The target is ribulose-phosphate 3-epimerase from Bacillota, an enzyme of the pentose phosphate pathway.

Target sequence: MQNKFFSPSLMCADFTKLPQEIHDLEAAGADSFHLDMIDGNFVANLALGLQDVQAIRALTTKPLAAHMMINNTHRYIQLFAQQLGVDTLYIHPEADPQIVKSFMEIKAYHKHCGVVISPNTSIAMVEELFNLVDFVLVMTVNLGFAGQTYLDFVTTKIKKLIPYKQKYNFQIVVDGAISPAKIAELGAIGVDGFVLGTSALFNKKEAYQDILPQLRELN

The starting binder, an 86-residue minibinder: GRAVDFDDGNFESIDLPFLSPGGRDLSFRVNFDPDQTVSLQDVVDLYAAGKRYLAENRDATAEDLARFLEEYAAERGLRVDVEILN

Modelled complex:
Amino acid sequence: MQNKFFSPSLMCADFTKLPQEIHDLEAAGADSFHLDMIDGNFVANLALGLQDVQAIRALTTKPLAAHMMINNTHRYIQLFAQQLGVDTLYIHPEADPQIVKSFMEIKAYHKHCGVVISPNTSIAMVEELFNLVDFVLVMTVNLGFAGQTYLDFVTTKIKKLIPYKQKYNFQIVVDGAISPAKIAELGAIGVDGFVLGTSALFNKKEAYQDILPQLRELN
Amino acid sequence: GRAVDFDDGNFESIDLPFLSPGGRDLSFRVNFDPDQTVSLQDVVDLYAAGKRYLAENRDATAEDLARFLEEYAAERGLRVDVEILN
Repeated sequence: MQNKFFSPSLMCADFTKLPQEIHDLEAAGADSFHLDMIDGNFVANLALGLQDVQAIRALTTKPLAAHMMINNTHRYIQLFAQQLGVDTLYIHPEADPQIVKSFMEIKAYHKHCGVVISPNTSIAMVEELFNLVDFVLVMTVNLGFAGQTYLDFVTTKIKKLIPYKQKYNFQIVVDGAISPAKIAELGAIGVDGFVLGTSALFNKKEAYQDILPQLRELN
Repeated sequence: GRAVDFDDGNFESIDLPFLSPGGRDLSFRVNFDPDQTVSLQDVVDLYAAGKRYLAENRDATAEDLARFLEEYAAERGLRVDVEILN
């Protein structure tokens, strides 16, 4: 029996009520939380600050996964993995010229690694890293903008990635315009994890405790 | 946790966390016998071998993987003791 895991993107939460948001998401059955870290250089946007991460870590014992949209990511491994207590770091190979070393340093802090595949990044570009990661994070929209439409050609890439899961023992996680329909479709083909934003979870009339269990029953 | 300097090779241990195919955390501390140099490549090879072992042995226990890692390291001339953390 294959279990899906759901990771709400906390940049979509109501920060004026952050403790309540986190507690409600935990009660609804969130498996982990997803933290988008954007430096304004790798991507032309800004997102969570370091104090936001500290506050979130203090508010939950659930696993935290940071999506590191930060140039020269290798400079920040100790900060995120040890000092801030993040449990998984997703790294773009384009942002870290020392990514193999970075992955092994993350493991030395007793943490997990993921490699990110942007829409324009082929499987071949990252295949050498599959033996070193626990997760492959597949972006289904371009980086940096909320409210984008799912890029349908990425589904073909996801399908090609499925055979590598068993060969290399990693899980596939998707992020970007992930709707209930996409959860059902991608779950059926073998995607393991879903980053949830406004397409499925946030800014809805229904409460998180009503939405998340319904998403888990899809497919 | 302490920073590991792979360029130095004088570190005494490294933690290697794995996820099994079933999603179980299998975590180890690899303790290196003193007076040997440990490179980044040595640790990469050890971790990659453990990942391959788990892919080929889906029901492996933490004890099975620890034993495999010690044997693999020994075949490569690394003197290690593998401690199960969970």

The site spans the target's helix from Val100 to Tyr109, the loop and strand leading to His112, and neighboring stretches at Phe130–Phe135 and Gln166–Phe170. The binder faces it with its first helix, two strands and an N-terminal loop. All structures and effects on binding here are computed estimates, not measurements. Each round starts from the working design, the best so far.

## Round 1: positions 6 and 58

Swapping phenylalanine 6 to tyrosine and arginine 58 to isoleucine is expected to hurt greatly. The binder's Phe6, in a loop, lies against the target's Lys101, Met104 and Glu105, while its Arg58 only grazes Gln166. The variant has no reliable pose, and neither swap can be singled out.

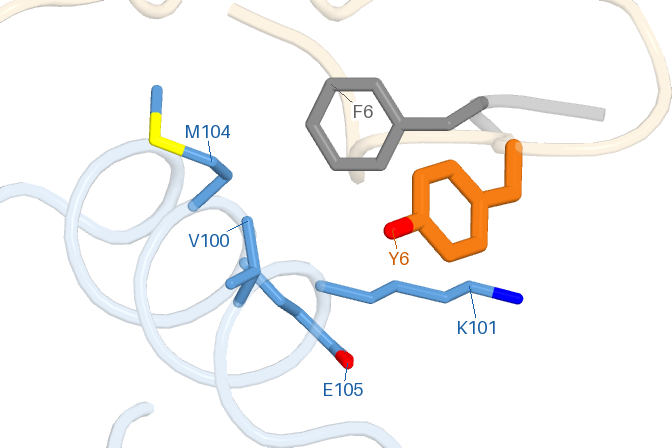
Phenylalanine 6 to tyrosine beside the target's Lys101, Met104 and Glu105, with the old side chain gray, the new one orange and target residues blue. Dashes in these pictures mark polar contacts in a single prediction; the description keeps to bonds found in a majority of the models.

## Round 2: position 4

Valine 4 to alanine leaves predicted binding about the same. The shorter loop residue gives up contact with the target's Ala108, and the binder's Asp7 loses its salt bridge to Lys101, suggesting that neither interaction matters much. The starting design stays.

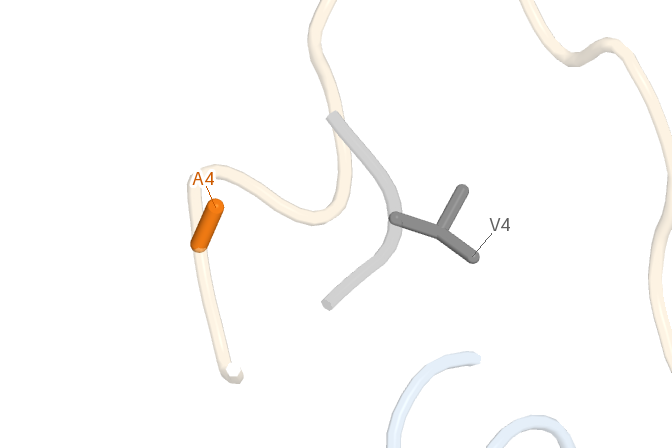
Valine 4 to alanine, with the old binder laid onto the new pose and no target residue near enough to draw.

## Round 3: positions 20 and 40

With serine 20 to threonine and leucine 40 to glutamate, the binder is predicted to bind worse. Position 20 brushes the target's Asn169 either way. Leu40, in the binder's first helix, rests on the target's Lys101 and Met104, which glutamate hardly reaches. Lost nonpolar contact is a plausible cause, though the swaps are not separated.

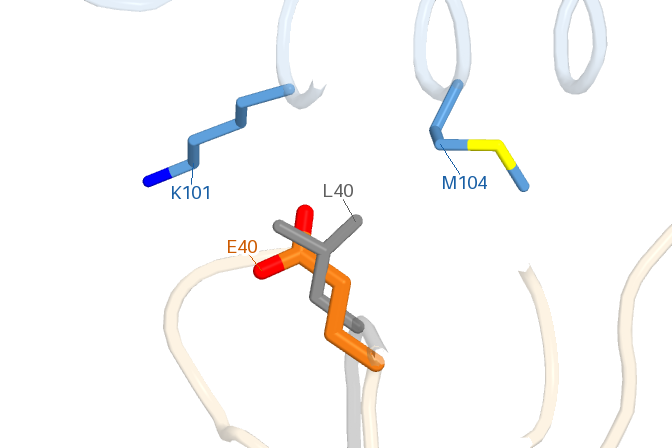
Leucine 40 to glutamate near the target's Lys101 and Met104.

## Round 4: positions 43 and 47

Valine 43 to threonine with tyrosine 47 to arginine is computed to be strongly unfavorable, leaving no dependable pose. In the binder's helix, Val43 only skims the target's Met104, whereas Tyr47 contacts Met104, Lys107 and Leu132 and hydrogen-bonds to Lys107 and Asp134. Replacing that ring with a positive charge beside a lysine is the likelier problem.

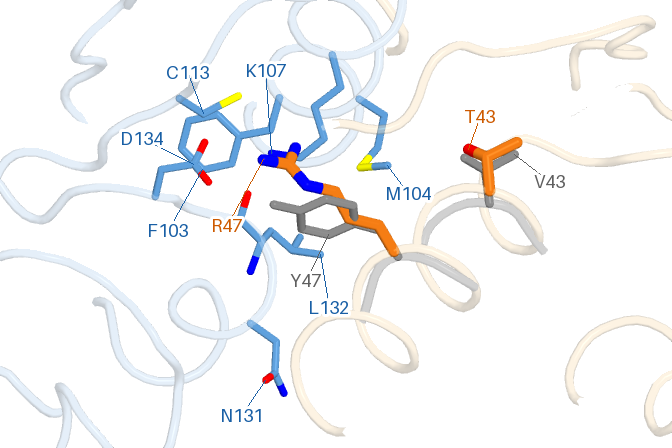
Tyrosine 47 to arginine and valine 43 to threonine, laid onto the earlier pose near the target's Met104, Lys107, Leu132 and Asp134.

## Round 5: position 40

On its own, leucine 40 to threonine is predicted to bind far worse, and the binder's placement becomes uncertain. Threonine is shorter and more polar than leucine. Together with the glutamate variant, this suggests that the target's Met104 and the aliphatic stem of Lys101 need a sizable hydrophobic partner.

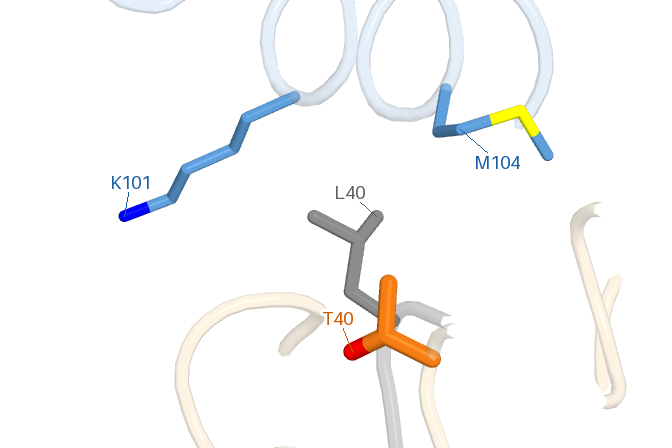
Leucine 40 to threonine beside the target's Lys101 and Met104.

## Round 6: position 14

Changing isoleucine 14 to glutamine is expected to hurt badly. Ile14, on the binder's first strand, sits against the target's Ala108, and with glutamine no convincing pose emerges. A flexible amide may cover this small nonpolar patch poorly.

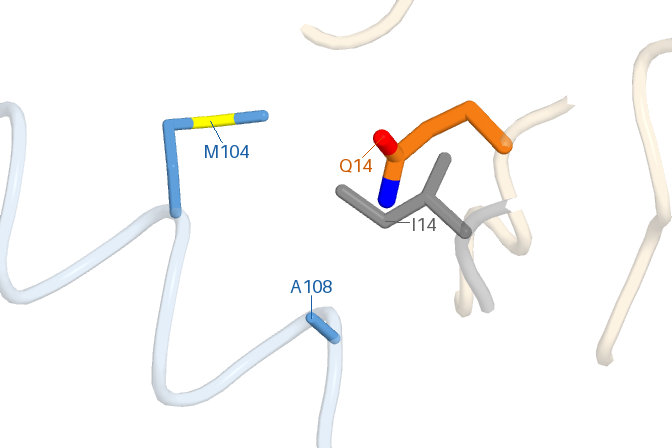
Isoleucine 14 to glutamine near the target's Met104 and Ala108.

## Round 7: positions 14 and 76

Isoleucine 14 to histidine, paired with arginine 76 to glutamine, is predicted to bind better. The binder's His14 keeps the contact with the target's Ala108, extends it to Met104 and Lys107, and hydrogen-bonds to the Met104 backbone, although the binder's Tyr47 loses touch with Met104. Unlike glutamine, histidine offers its polar group on a rigid, flat ring. Position 76, in the second helix, makes no lasting target contact before or after, so His14 is the probable, though unproven, source of the gain. Both swaps enter the working design.

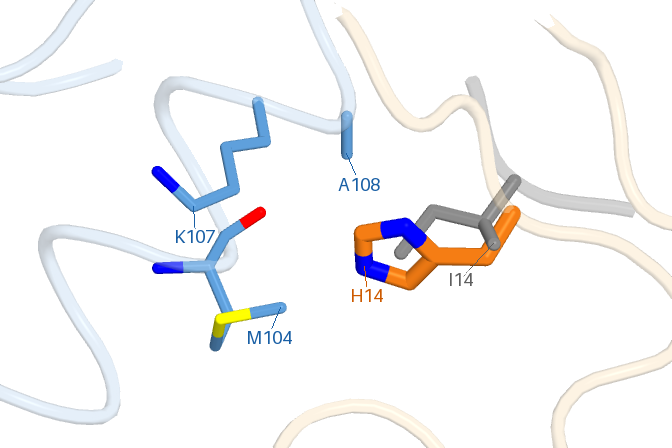
Isoleucine 14 to histidine against the target's Met104, Lys107 and Ala108.

## Round 8: positions 19 and 20

The pairing of leucine 19 to arginine and serine 20 to threonine is computed to be very unfavorable. Leu19, on the first strand, nestles against the target's His112, Asp134 and Phe135. Arginine retains the backbone hydrogen bond to Asn169 and adds a bond to Gln171, but abandons that packing, which probably costs more. The binder's Thr20, like serine, only grazes Asn169.

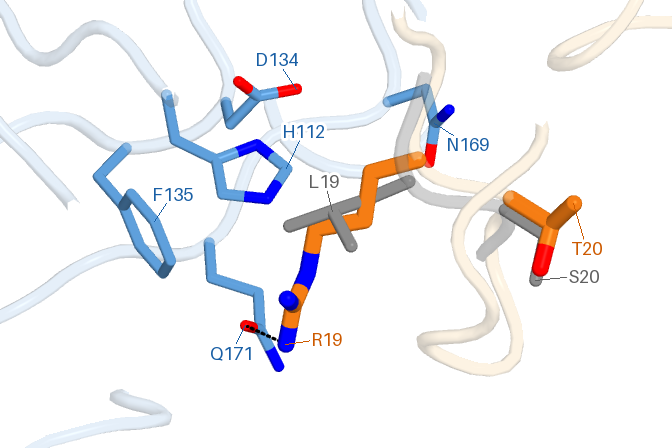
Leucine 19 to arginine and serine 20 to threonine near the target's His112, Asp134, Phe135, Asn169 and Gln171.

## Round 9: position 6

Phenylalanine 6 to tyrosine, now alone, is expected to help. The ring still covers the target's Lys101, Met104 and Glu105 and also reaches Ala108, while the binder's Asp8 gains contact with Lys101. Broader coverage of the helix may explain the benefit, and Tyr6 is carried forward. The loss in round 1 may therefore reflect Ile58, or the absence of the round 7 swaps.

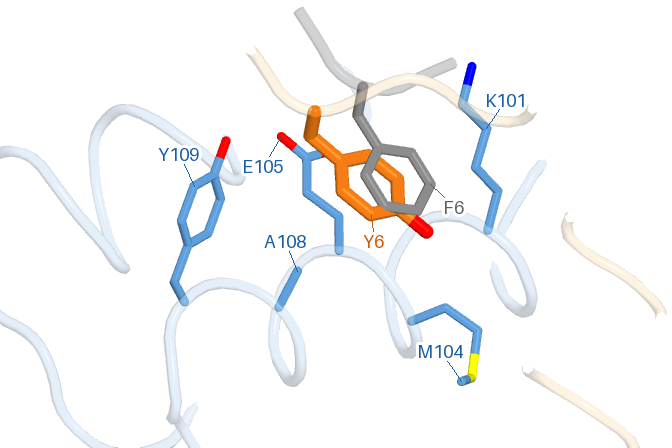
Phenylalanine 6 to tyrosine along the target's Lys101, Met104, Glu105 and Ala108.

## Round 10: position 16

The swap of leucine 16 to serine is predicted to bind much worse, with no trustworthy pose. Leu16 scarcely meets the target's Met104, so direct contacts do not explain this. It may instead support the binder's first strand.

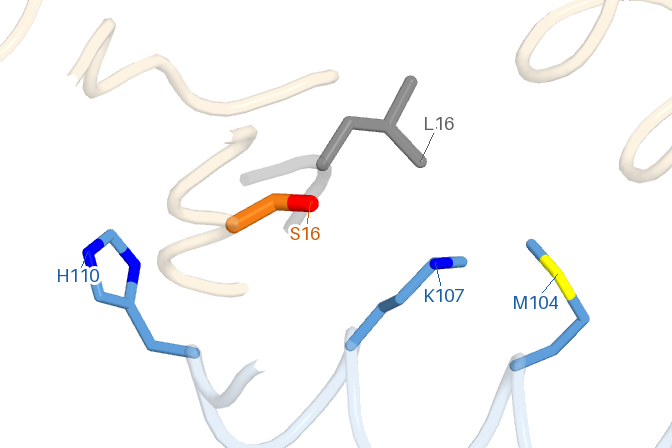
Leucine 16 to serine, laid onto the earlier pose near the target's Met104, Lys107 and His110.

## Round 11: positions 51 and 54

Lysine 51 to leucine plus leucine 54 to tryptophan is expected to hurt severely, and the pose becomes unreliable. From the binder's helix, Lys51 lies on the target's Asn131 and hydrogen-bonds to the backbone of Phe130, Val133, Tyr168 and Asn169. A leucine side chain cannot make those bonds. Added bulk at position 54, previously just brushing the target's Asn169, could also contribute.

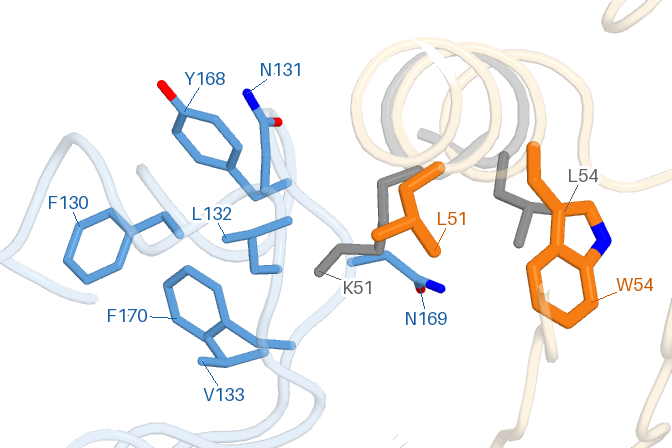
Lysine 51 to leucine and leucine 54 to tryptophan near the target's Phe130, Asn131, Val133, Tyr168 and Asn169.

## Round 12: position 19

Leucine 19 to arginine by itself is computed to be highly unfavorable. Again it trades packing against the target's His112, Asp134 and Phe135 for a hydrogen bond to Gln171, and the binder's Lys51 also loses its bond to the Asn169 backbone. Arginine thus suffices for a large predicted loss, without Thr20.

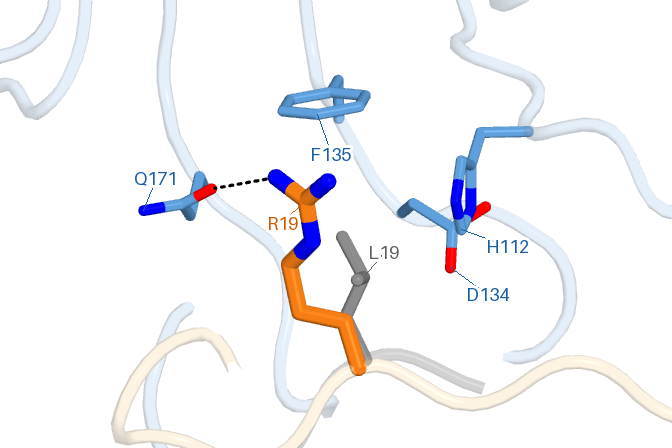
Leucine 19 to arginine beside the target's His112, Asp134, Phe135 and Gln171.

## Round 13: positions 18 and 27

A binder carrying phenylalanine 18 to glutamine and serine 27 to glycine is predicted to bind far worse and finds no clear placement. Its Phe18 lightly touches the target's His112 and Asp134, and its Ser27 hydrogen-bonds to His110. Glycine removes that hydroxyl, and either swap could loosen the binder's strands.

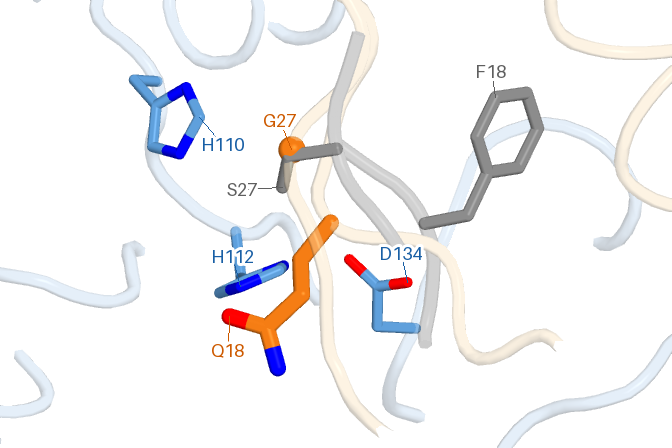
Phenylalanine 18 to glutamine and serine 27 to glycine, laid onto the earlier pose near the target's His110, His112 and Asp134.

## Round 14: positions 19 and 55

Leucine 19 to tyrosine with alanine 55 to aspartate is expected to hurt greatly, yielding no credible pose. Tyrosine, like arginine, may be too long for leucine's niche by the target's His112 and Phe135. However, aspartate also adds charge where the binder's helix skirts the target's Gln166, Lys167 and Asn169, so the cause is unresolved.

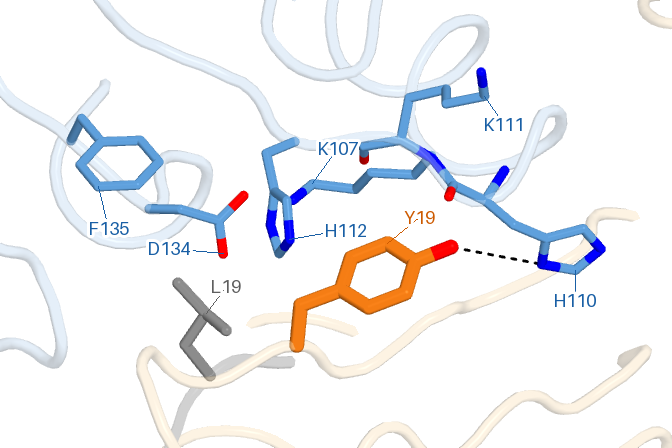
Leucine 19 to tyrosine near the target's His112, Asp134 and Phe135.

## Round 15: position 47

Tyrosine 47 to phenylalanine is computed to be unfavorable. Both rings contact the target's Lys107 and Leu132, but the binder's Lys51 loses its bond to the Phe130 backbone. The hydroxyl makes no steady hydrogen bond to the target in the working design, so any role it plays may be indirect.

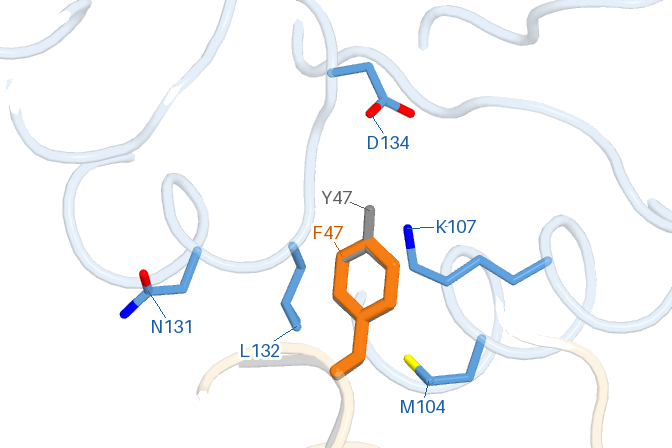
Tyrosine 47 to phenylalanine beside the target's Lys107, Leu132 and Asp134.

## Round 16: positions 48 and 58

Combining alanine 48 to asparagine with arginine 58 to isoleucine is predicted to bind worse. Asn48, in the binder's helix, keeps alanine's contact with the target's Asn131 and adds hydrogen bonds to it. Ile58 forfeits the bond that arginine now makes to the target's Gln166. Ile58 also appears in round 1, which casts suspicion on it, but it is never tested alone.

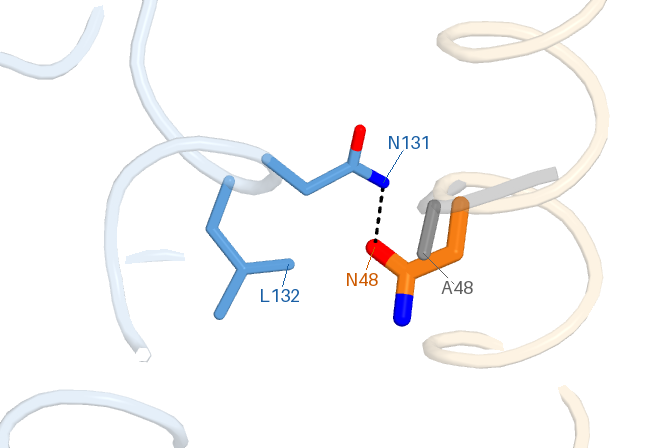
Alanine 48 to asparagine beside the target's Asn131 and Leu132.

## Round 17: position 6

Replacing tyrosine 6 with histidine is expected to hurt badly, and the pose is no longer dependable. The smaller, more polar ring probably covers the target's Lys101, Met104 and Glu105 less well than tyrosine or phenylalanine.

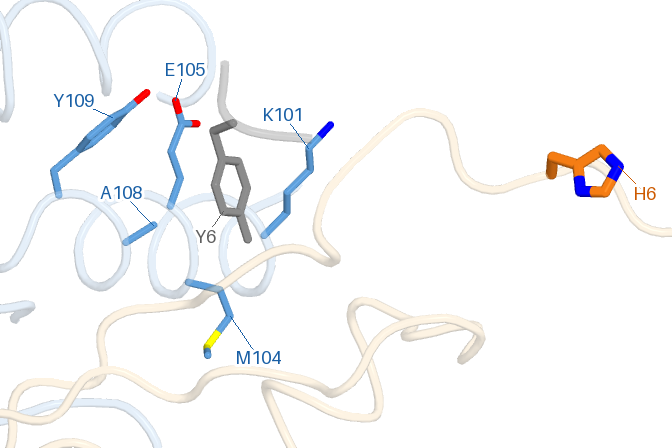
Tyrosine 6 to histidine, laid onto the earlier pose by the target's Lys101, Met104, Glu105 and Ala108.

## Round 18: position 48

Alanine 48 to glycine is computed to be roughly neutral. A backbone hydrogen bond to the target's Asn131 replaces the methyl group's contact, perhaps an even trade. The working design keeps alanine.

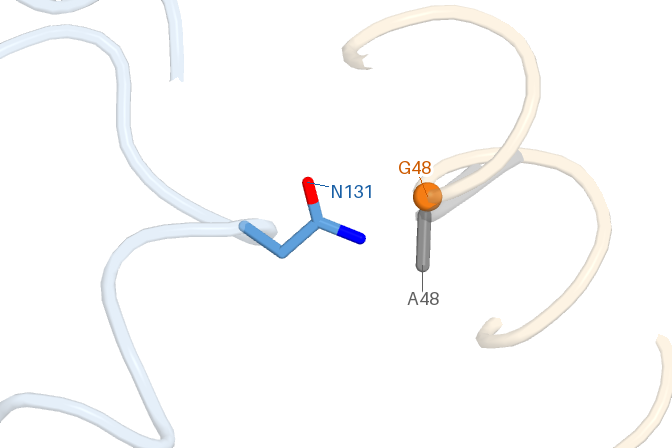
Alanine 48 to glycine next to the target's Asn131.

## The final design

The best design is that of round 9, carrying Tyr6, His14 and Gln76. It has a confidently modelled interface and is predicted to bind far better than the start.

Final sequence: GRAVDYDDGNFESHDLPFLSPGGRDLSFRVNFDPDQTVSLQDVVDLYAAGKRYLAENRDATAEDLARFLEEYAAEQGLRVDVEILN

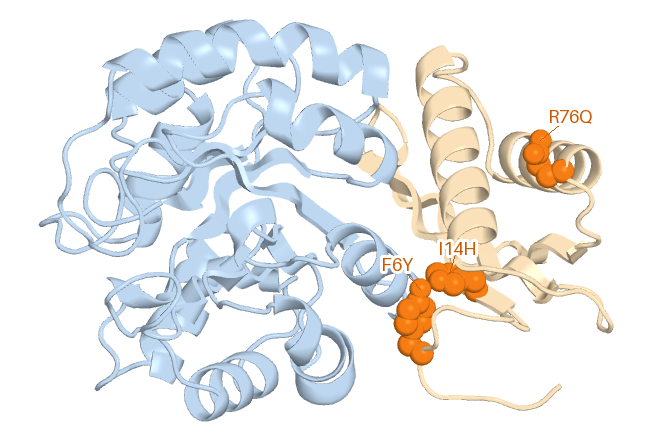
The final complex, with the target pale blue, the binder pale orange and side chains that differ from the start as orange spheres.

The predictions favor broad coverage of the target's helix around Met104: a large aromatic ring at binder position 6, preferably tyrosine, leucine at 40, and probably histidine at 14, which combines packing with a bond to the target's backbone. Further along, they favor tyrosine at 47 against the target's Lys107 and Leu132, and leucine at 19 against His112 and Phe135. The binder's Leu16 also appears necessary despite its slight contact. On less direct evidence, its Lys51, Ser27 and Arg58 are worth keeping as hydrogen-bond partners for the target's loop backbone, His110 and Gln166, respectively.

Small side chains appear tolerated at binder positions 4 and 48. The predictions argue against histidine at 6, glutamine at 14, polar residues at 16 or 40, removing the hydroxyl at 47, and trading the packing at 19 for a new hydrogen bond.